Substitutions in a minibinder against a PadR family regulator

The target was a bacterial transcriptional regulator of the PadR family.

Target sequence: MIRDFFLGFIRIHVLHHAAEHPVYGLSLIEELRRHGYALSPGTLYPILHGLAEAGYLRLEKRVVGGRVRKYYTSTARGRRALAAARTQITELVREVLGPPPQPSSPPLPSRPASRGVRGRRYRRGATRR

The binder was a three-helix protein of 83 residues.

Starting sequence: MNFFERMFEAFFAEAFEVARRKGSEEAIRELERYYREDKAELDRLIRKLRNAPEEEQESTAMELLEHLMRVASQLLKVMDRLN

Here is the predicted structure of the unmutated complex.
């Protein structure tokens, strides 16, 4: 669980920065360190490769100072994935801001849904249902 | 519990389970210290989100996700040392 979250969030971070400007591994490692955690090249480069292979990034090679450097830029697919992640963040915000579960049942929108469990929420340490 | 609280508790449950299985009292004490510190910051950020104006809600949610990322990185280091 922890590693899957870590790698998943790194992918979103990569897509975010690549959408703003071309990135390469050292600059991204420094950026992630500024957010409070270390990421080794052995972890980062497979993530970049996988994102490029899946079509979320485009690999570019440029000669800088007489050396070949790899840069990644976002694709339309990558930008769409980032937009989808931002929609999920909106849902997370809604979950936090929702009221605690209450005995009253306010009306649902005009299309009635099944009466599944509705945002029953407790602040902390409580059972979620 | 909201998503951030669920993930936070799940992260520490996994890390404590590994430390307990390895019999490392040093790691358990370290994880207990991390839990207290990281929980306080999580709770602060959740309060910040609940008090945030609409235009700051997304950025504050990103702060929460970044905090969970820092917690994940911290716990992975502990767990990796135990293997």
């Amino acid at each position: 669980m922890i590693r899957d979250f870590f790698l998943g969030f790194i992918r979103i971070h990569v897509l975010h920065h690549a959408a703003e400007h071309p990135v390469y591994g050292l600059s991204l490692i420094e950026e992630l360190r500024r957010h409070g955690y270390a990421l080794s090249p052995g972890t980062l480069y497979p993530i970049l490769h996988g994102l490029a292979e899946a079509g979320y990034l485009r690999l570019e090679k440029r000669v800088v100072g007489g050396r070949v450097r790899k840069y990644y830029t976002s694709t339309a697919r990558g930008r769409r994935a980032l937009a989808a992640a931002r929609t999920q963040i909106t849902e997370l915000v809604r979950e936090v801001l929702g009221p605690p579960p209450q005995p009253s049942s306010p009306p649902l929108p005009s299309r009635p849904a099944s009466r599944g469990v509705r945002g029953r929420r407790y602040r902390r340490g409580a059972t979620r249902r | 519990m909201n998503f951030f609280e669920r993930m936070f508790e799940a992260f520490f449950a996994e890390a404590f389970e590994v430390a307990r299985r390895k019999g490392s009292e040093e790691a358990i004490r370290e994880l207990e210290r991390y839990y207290r510190e990281d929980k306080a910051e999580l709770d602060r950020l959740i309060r910040k989100l609940r008090n945030a104006p609409e235009e700051e809600q997304e950025s504050t949610a990103m702060e929460l996700l970044e905090h969970l990322m820092r917690v994940a990185s911290q716990l992975l280091k502990v767990m990796d040392r135990l293997n």

The site on the target was largely hydrophobic and helical. It comprised the N-terminal residues M1, I2, R3, F5, F6 and F9, a stretch from H35 to L39 that was mostly loop, and a helix bearing R86, I89, L92, V93, E95, V96 and L97. All structures and outcomes here were computed, and none was measured in an assay. Each design was built on, and compared with, the best one so far, called the parent sequence.

1. E14→F/L49→F was predicted to bind far more weakly. In the binder's first helix, F14 still met target I2 but could not keep the glutamate's hydrogen bond to its backbone. In the second helix, F49 left target V96 and reached R94 and L97. The binder also moved, and its F3 lost target L92 and E95, which suggested that the added bulk fitted poorly.

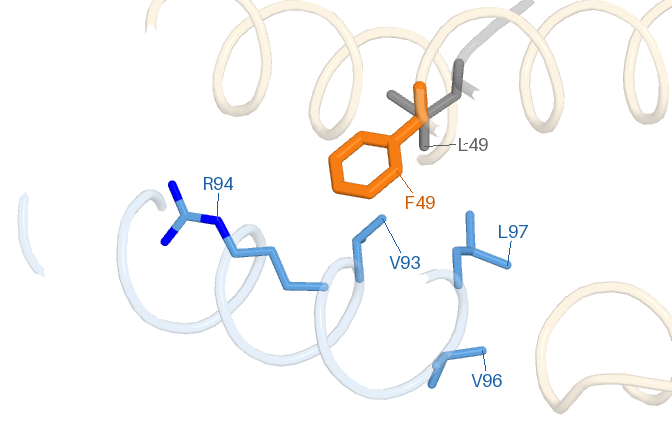
L49→F beside target V93, R94, V96 and L97, with the old side chain gray, the new one orange and the target's residues blue. Only one of the repeated predictions is pictured each time, with dashes for its possible hydrogen bonds; the discussion ignores those that don't recur across predictions.

2. With F3→L/A72→V, the binder was much less likely to bind, by the model. L3 preserved the contacts with target L92 and E95. In the third helix, V72 touched target I2 and F5 as well as F6, while binder L49 lost target V93. The branched valine may have propped the surfaces apart.

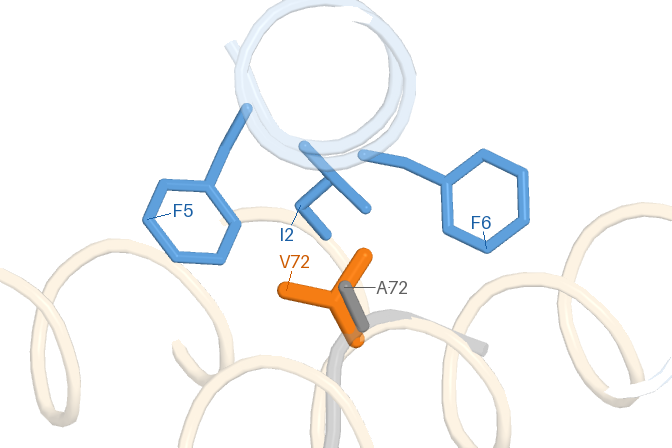
A72→V with target I2, F5 and F6.

3. E5→Y/K39→Q left predicted binding about the same. Neither position held a lasting contact with the target before or after, so removing their charges probably mattered little.

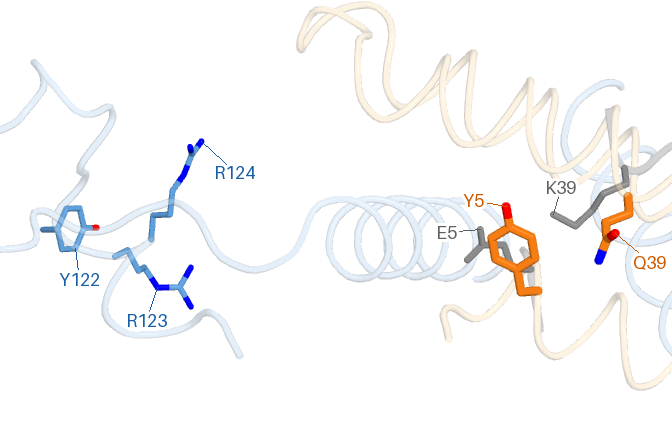
E5→Y/K39→Q with target Y122, R123 and R124.

4. M7→K/S73→Y was predicted to bind more tightly and became the parent sequence. Binder S73 had touched only target F6, whereas tyrosine also lay against Y37 and hydrogen-bonded to the A38 backbone. A ring with a polar tip seemed well suited to this aromatic patch beside a loop. K7 gave up the methionine's contact with target M1, and the binder's third helix lost some contact with target F9, making Y73 the likelier, though unproven, source of the gain.

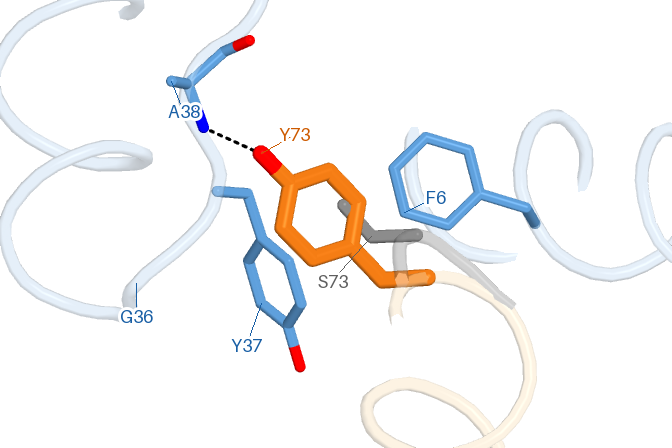
S73→Y with target F6, G36, Y37 and A38.

5. Predicted binding was far weaker for F11→Y/E58→Y. Binder Y11 retained target I2 and F5 but lost M1, and Y58 lay against target R86 and I89. Placing a hydroxyl among the nonpolar N-terminal side chains may have been costly, although either tyrosine could have been responsible.

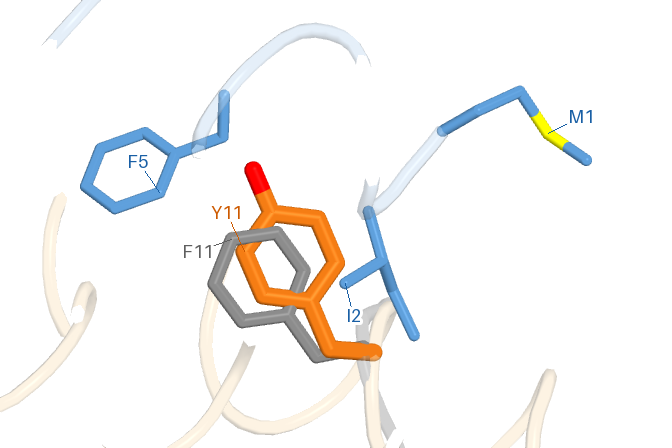
F11→Y with target M1, I2 and F5.

6. F11→L/M62→V/M69→A was more likely to bind, by the model, and was carried forward. All three side chains shrank. L11 kept target I2 and F5, V62 only grazed target I89, and A69 kept target F9 and Y37 while releasing F6 and I10. Binder K7, E14 and E66 gained contact with target F5, M1 and F9, respectively, so the trimming perhaps let the helices settle better.

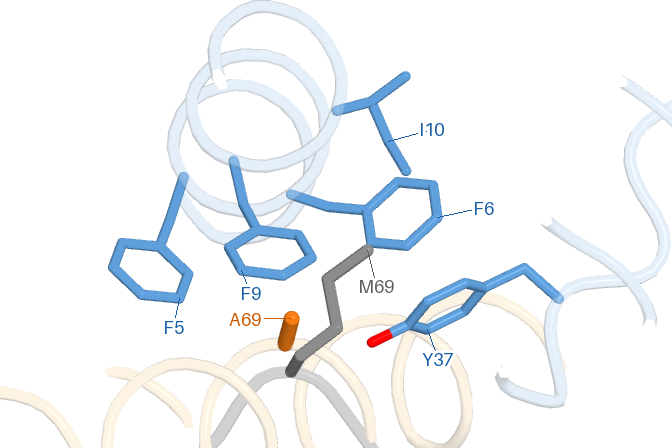
M69→A with target F5, F6, F9, I10 and Y37.

7. A10→M/R50→D/Y73→I weakened predicted binding sharply. M10 still touched target M1, but the short, acidic D50 scarcely reached target V96 and L97. I73 stayed against target F6 and Y37 yet had no hydroxyl to offer the A38 backbone. Either loss could have contributed.

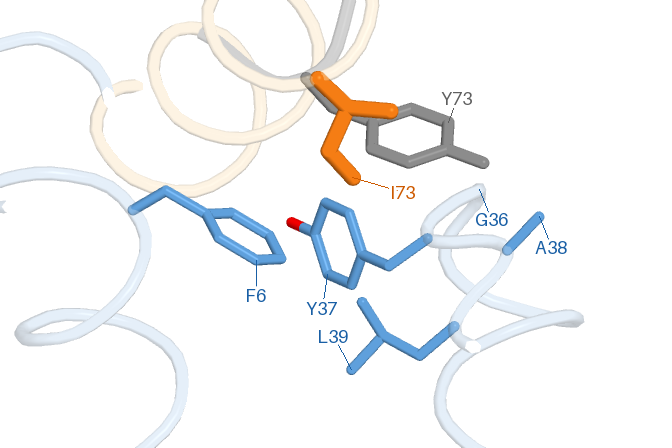
Y73→I with target F6, G36, Y37, A38 and L39.

8. Y34→M/E55→G was about as likely to bind as the parent sequence, by the model. These positions, in the binder's second and third helices, had no persistent contact with the target in either form.

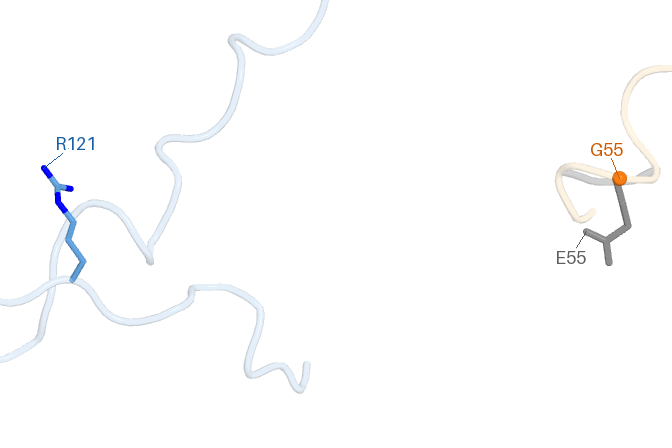
E55→G with target R121.

9. E58→Q/E66→S also made little difference to predicted binding. Q58 traded a salt bridge with target R86 for hydrogen bonds to the R86 backbone and T90, plus contact with I89. S66 stayed against target F9, and its backbone bonded to target Y37. The exchange was apparently even, and the parent sequence was kept.

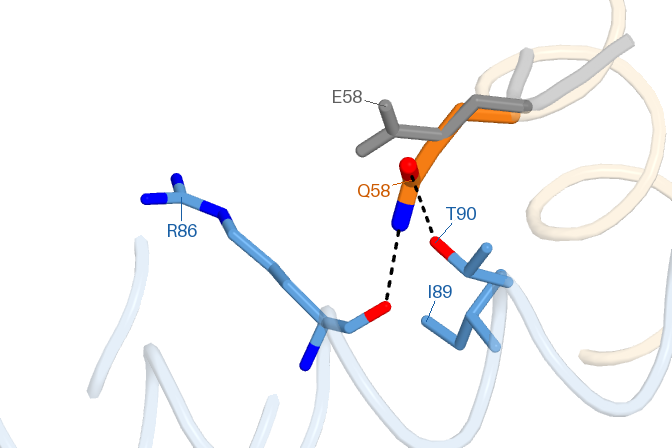
E58→Q with target R86, I89 and T90.

10. For K7→R/A15→S/E66→V, the model predicted much weaker binding. R7 still met target F5, S15 remained at the fringe of target I2, and V66 made the same contacts as serine had. Nearby, binder E14 lost its hydrogen bonds to the backbone of target M1 and I2. That loss may have mattered, but the contacts did not reveal which substitution caused it.

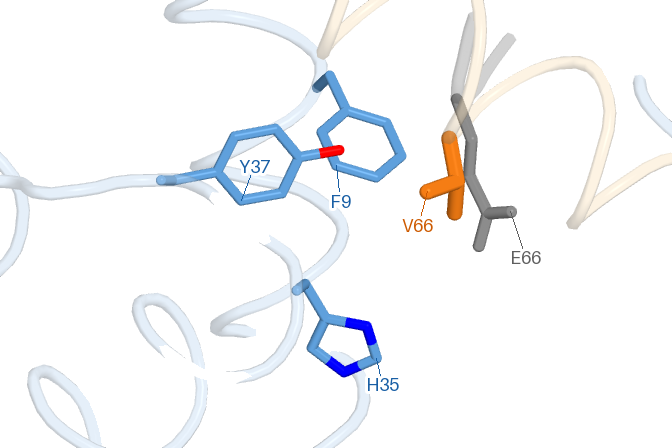
E66→V with target F9, H35 and Y37.

11. F3→W/A61→G was predicted to bind more tightly and became the new parent sequence. W3 kept the contact with target L92 and the backbone hydrogen bond to E95, while G61, like alanine, only brushed target I89 and V93. The larger ring may have covered the leucine better, but no new contact explained the improvement.

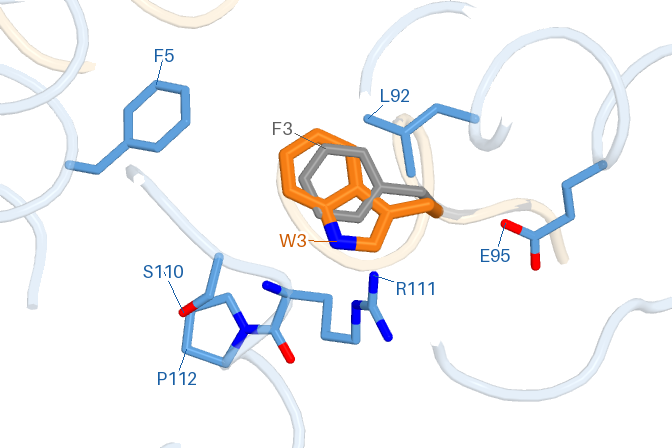
F3→W with target F5, L92 and E95, the old binder laid onto the new pose.

12. By the model, F12→Y/A72→I was far less likely to bind. Position 12 stayed clear of the target. I72 pressed against target I2, F5 and F6, which alanine had only skimmed, while binder L68 lost target F5 and binder E14 lost its bond to the target I2 backbone. Together with design 2, this suggested too little room for a branched side chain at 72.

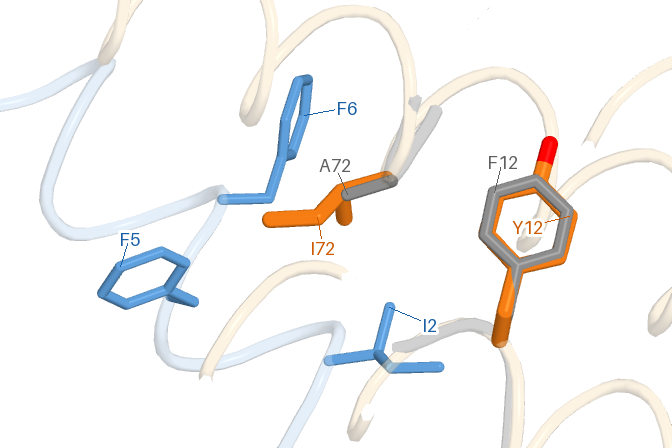
A72→I/F12→Y with target I2, F5 and F6, the old binder laid onto the new pose.

13. N2→L/A10→E/L11→Y was predicted to bind much more weakly. L2 kept target E95 and V96, E10 lost target M1, and Y11 added M1 to its contacts with target I2 and F5. Binder K7 came away from target F5, and binder R6 lost its salt bridge with target E95. The tyrosine may have displaced the first helix.

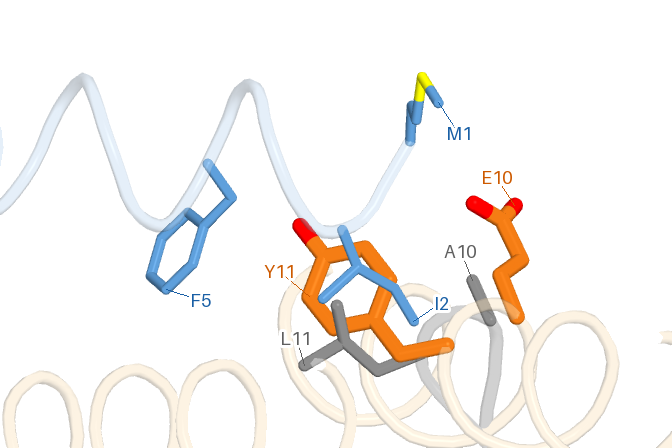
L11→Y/A10→E with target M1, I2 and F5, the old binder laid onto the new pose.

14. F4→H/L11→Y lowered the modelled likelihood of binding. The more polar H4 held target L92 but lost V96. With Y11 again against target M1, I2 and F5, binder K7 again lost F5, and binder E14 lost its bond to the target I2 backbone. Every design containing Y11 had fared worse, which implicated it, although it was never tried alone.

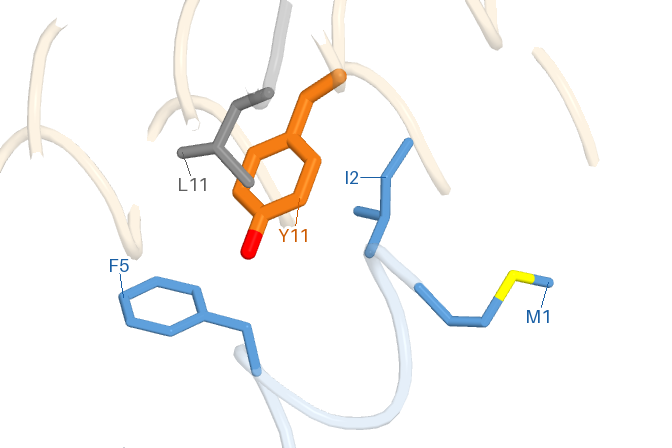
L11→Y with target M1, I2 and F5.

15. Predicted binding was essentially unchanged by A10→E/E17→L/Q57→T. This time E10 kept target M1, position 17 stayed out of contact, and T57 loosened the glutamine's hold on target L97. Since E10 was tolerated here, it probably did not explain design 13 by itself. The parent sequence stood.

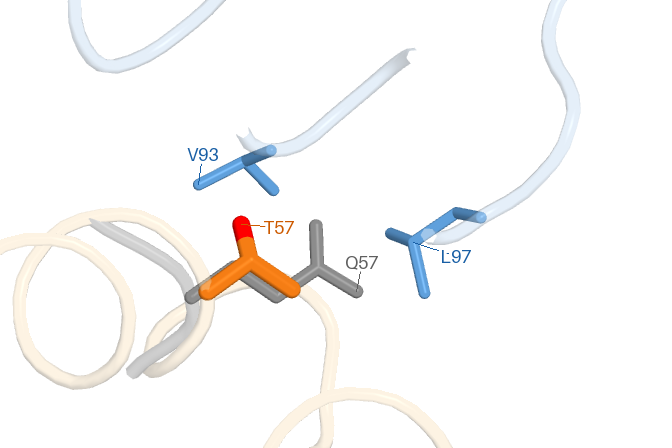
Q57→T with target V93 and L97.

16. R20→K/R50→K was predicted to bind about as well as the parent sequence and was not adopted. Position 20 lay off the interface, and K50 kept target V96 while losing L97. Unlike the aspartate in design 7, lysine preserved the positive charge and much of the length, which may have been enough.

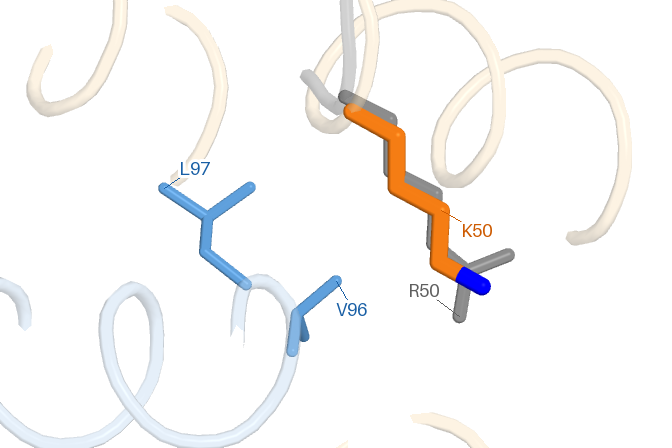
R50→K with target V96 and L97.

The best overall was design 11, which carried F3→W/M7→K/L11 in place of F11 in the first helix and A61→G/M62→V/M69→A/S73→Y in the third. It was predicted to bind far more tightly than the starting sequence, and its interface was modelled with confidence.

Final sequence: MNWFERKFEALFAEAFEVARRKGSEEAIRELERYYREDKAELDRLIRKLRNAPEEEQESTGVELLEHLARVAYQLLKVMDRLN

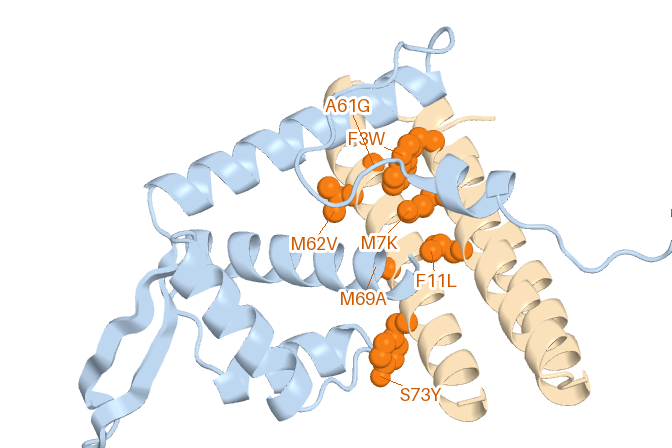
The whole final complex, with the target pale blue, the binder pale orange and the side chains that differ from the start as orange spheres.

The predictions favored a binder that covered the target's hydrophobic patches without crowding them. Aromatic residues at binder positions 3 and 4, together with L49 and a long basic residue at 50, covered the target helix from L92 to L97, while binder R6 paired with target E95. Binder L11, L68, L75, L76 and M79 supplied aliphatic side chains around target I2, F5 and F6, with binder E14 hydrogen-bonding to the I2 backbone. Tyrosine at 73 offered a ring for target F6 and Y37 and a hydroxyl for the A38 backbone. Small residues were favored at 61, 62, 69 and 72.

The predictions argued most consistently against tyrosine at 11 and branched residues at 72. Phenylalanine at 14 or 49, histidine at 4, aspartate at 50 and isoleucine at 73 were also suspect. Because substitutions always came in groups, each of these preferences remained an inference.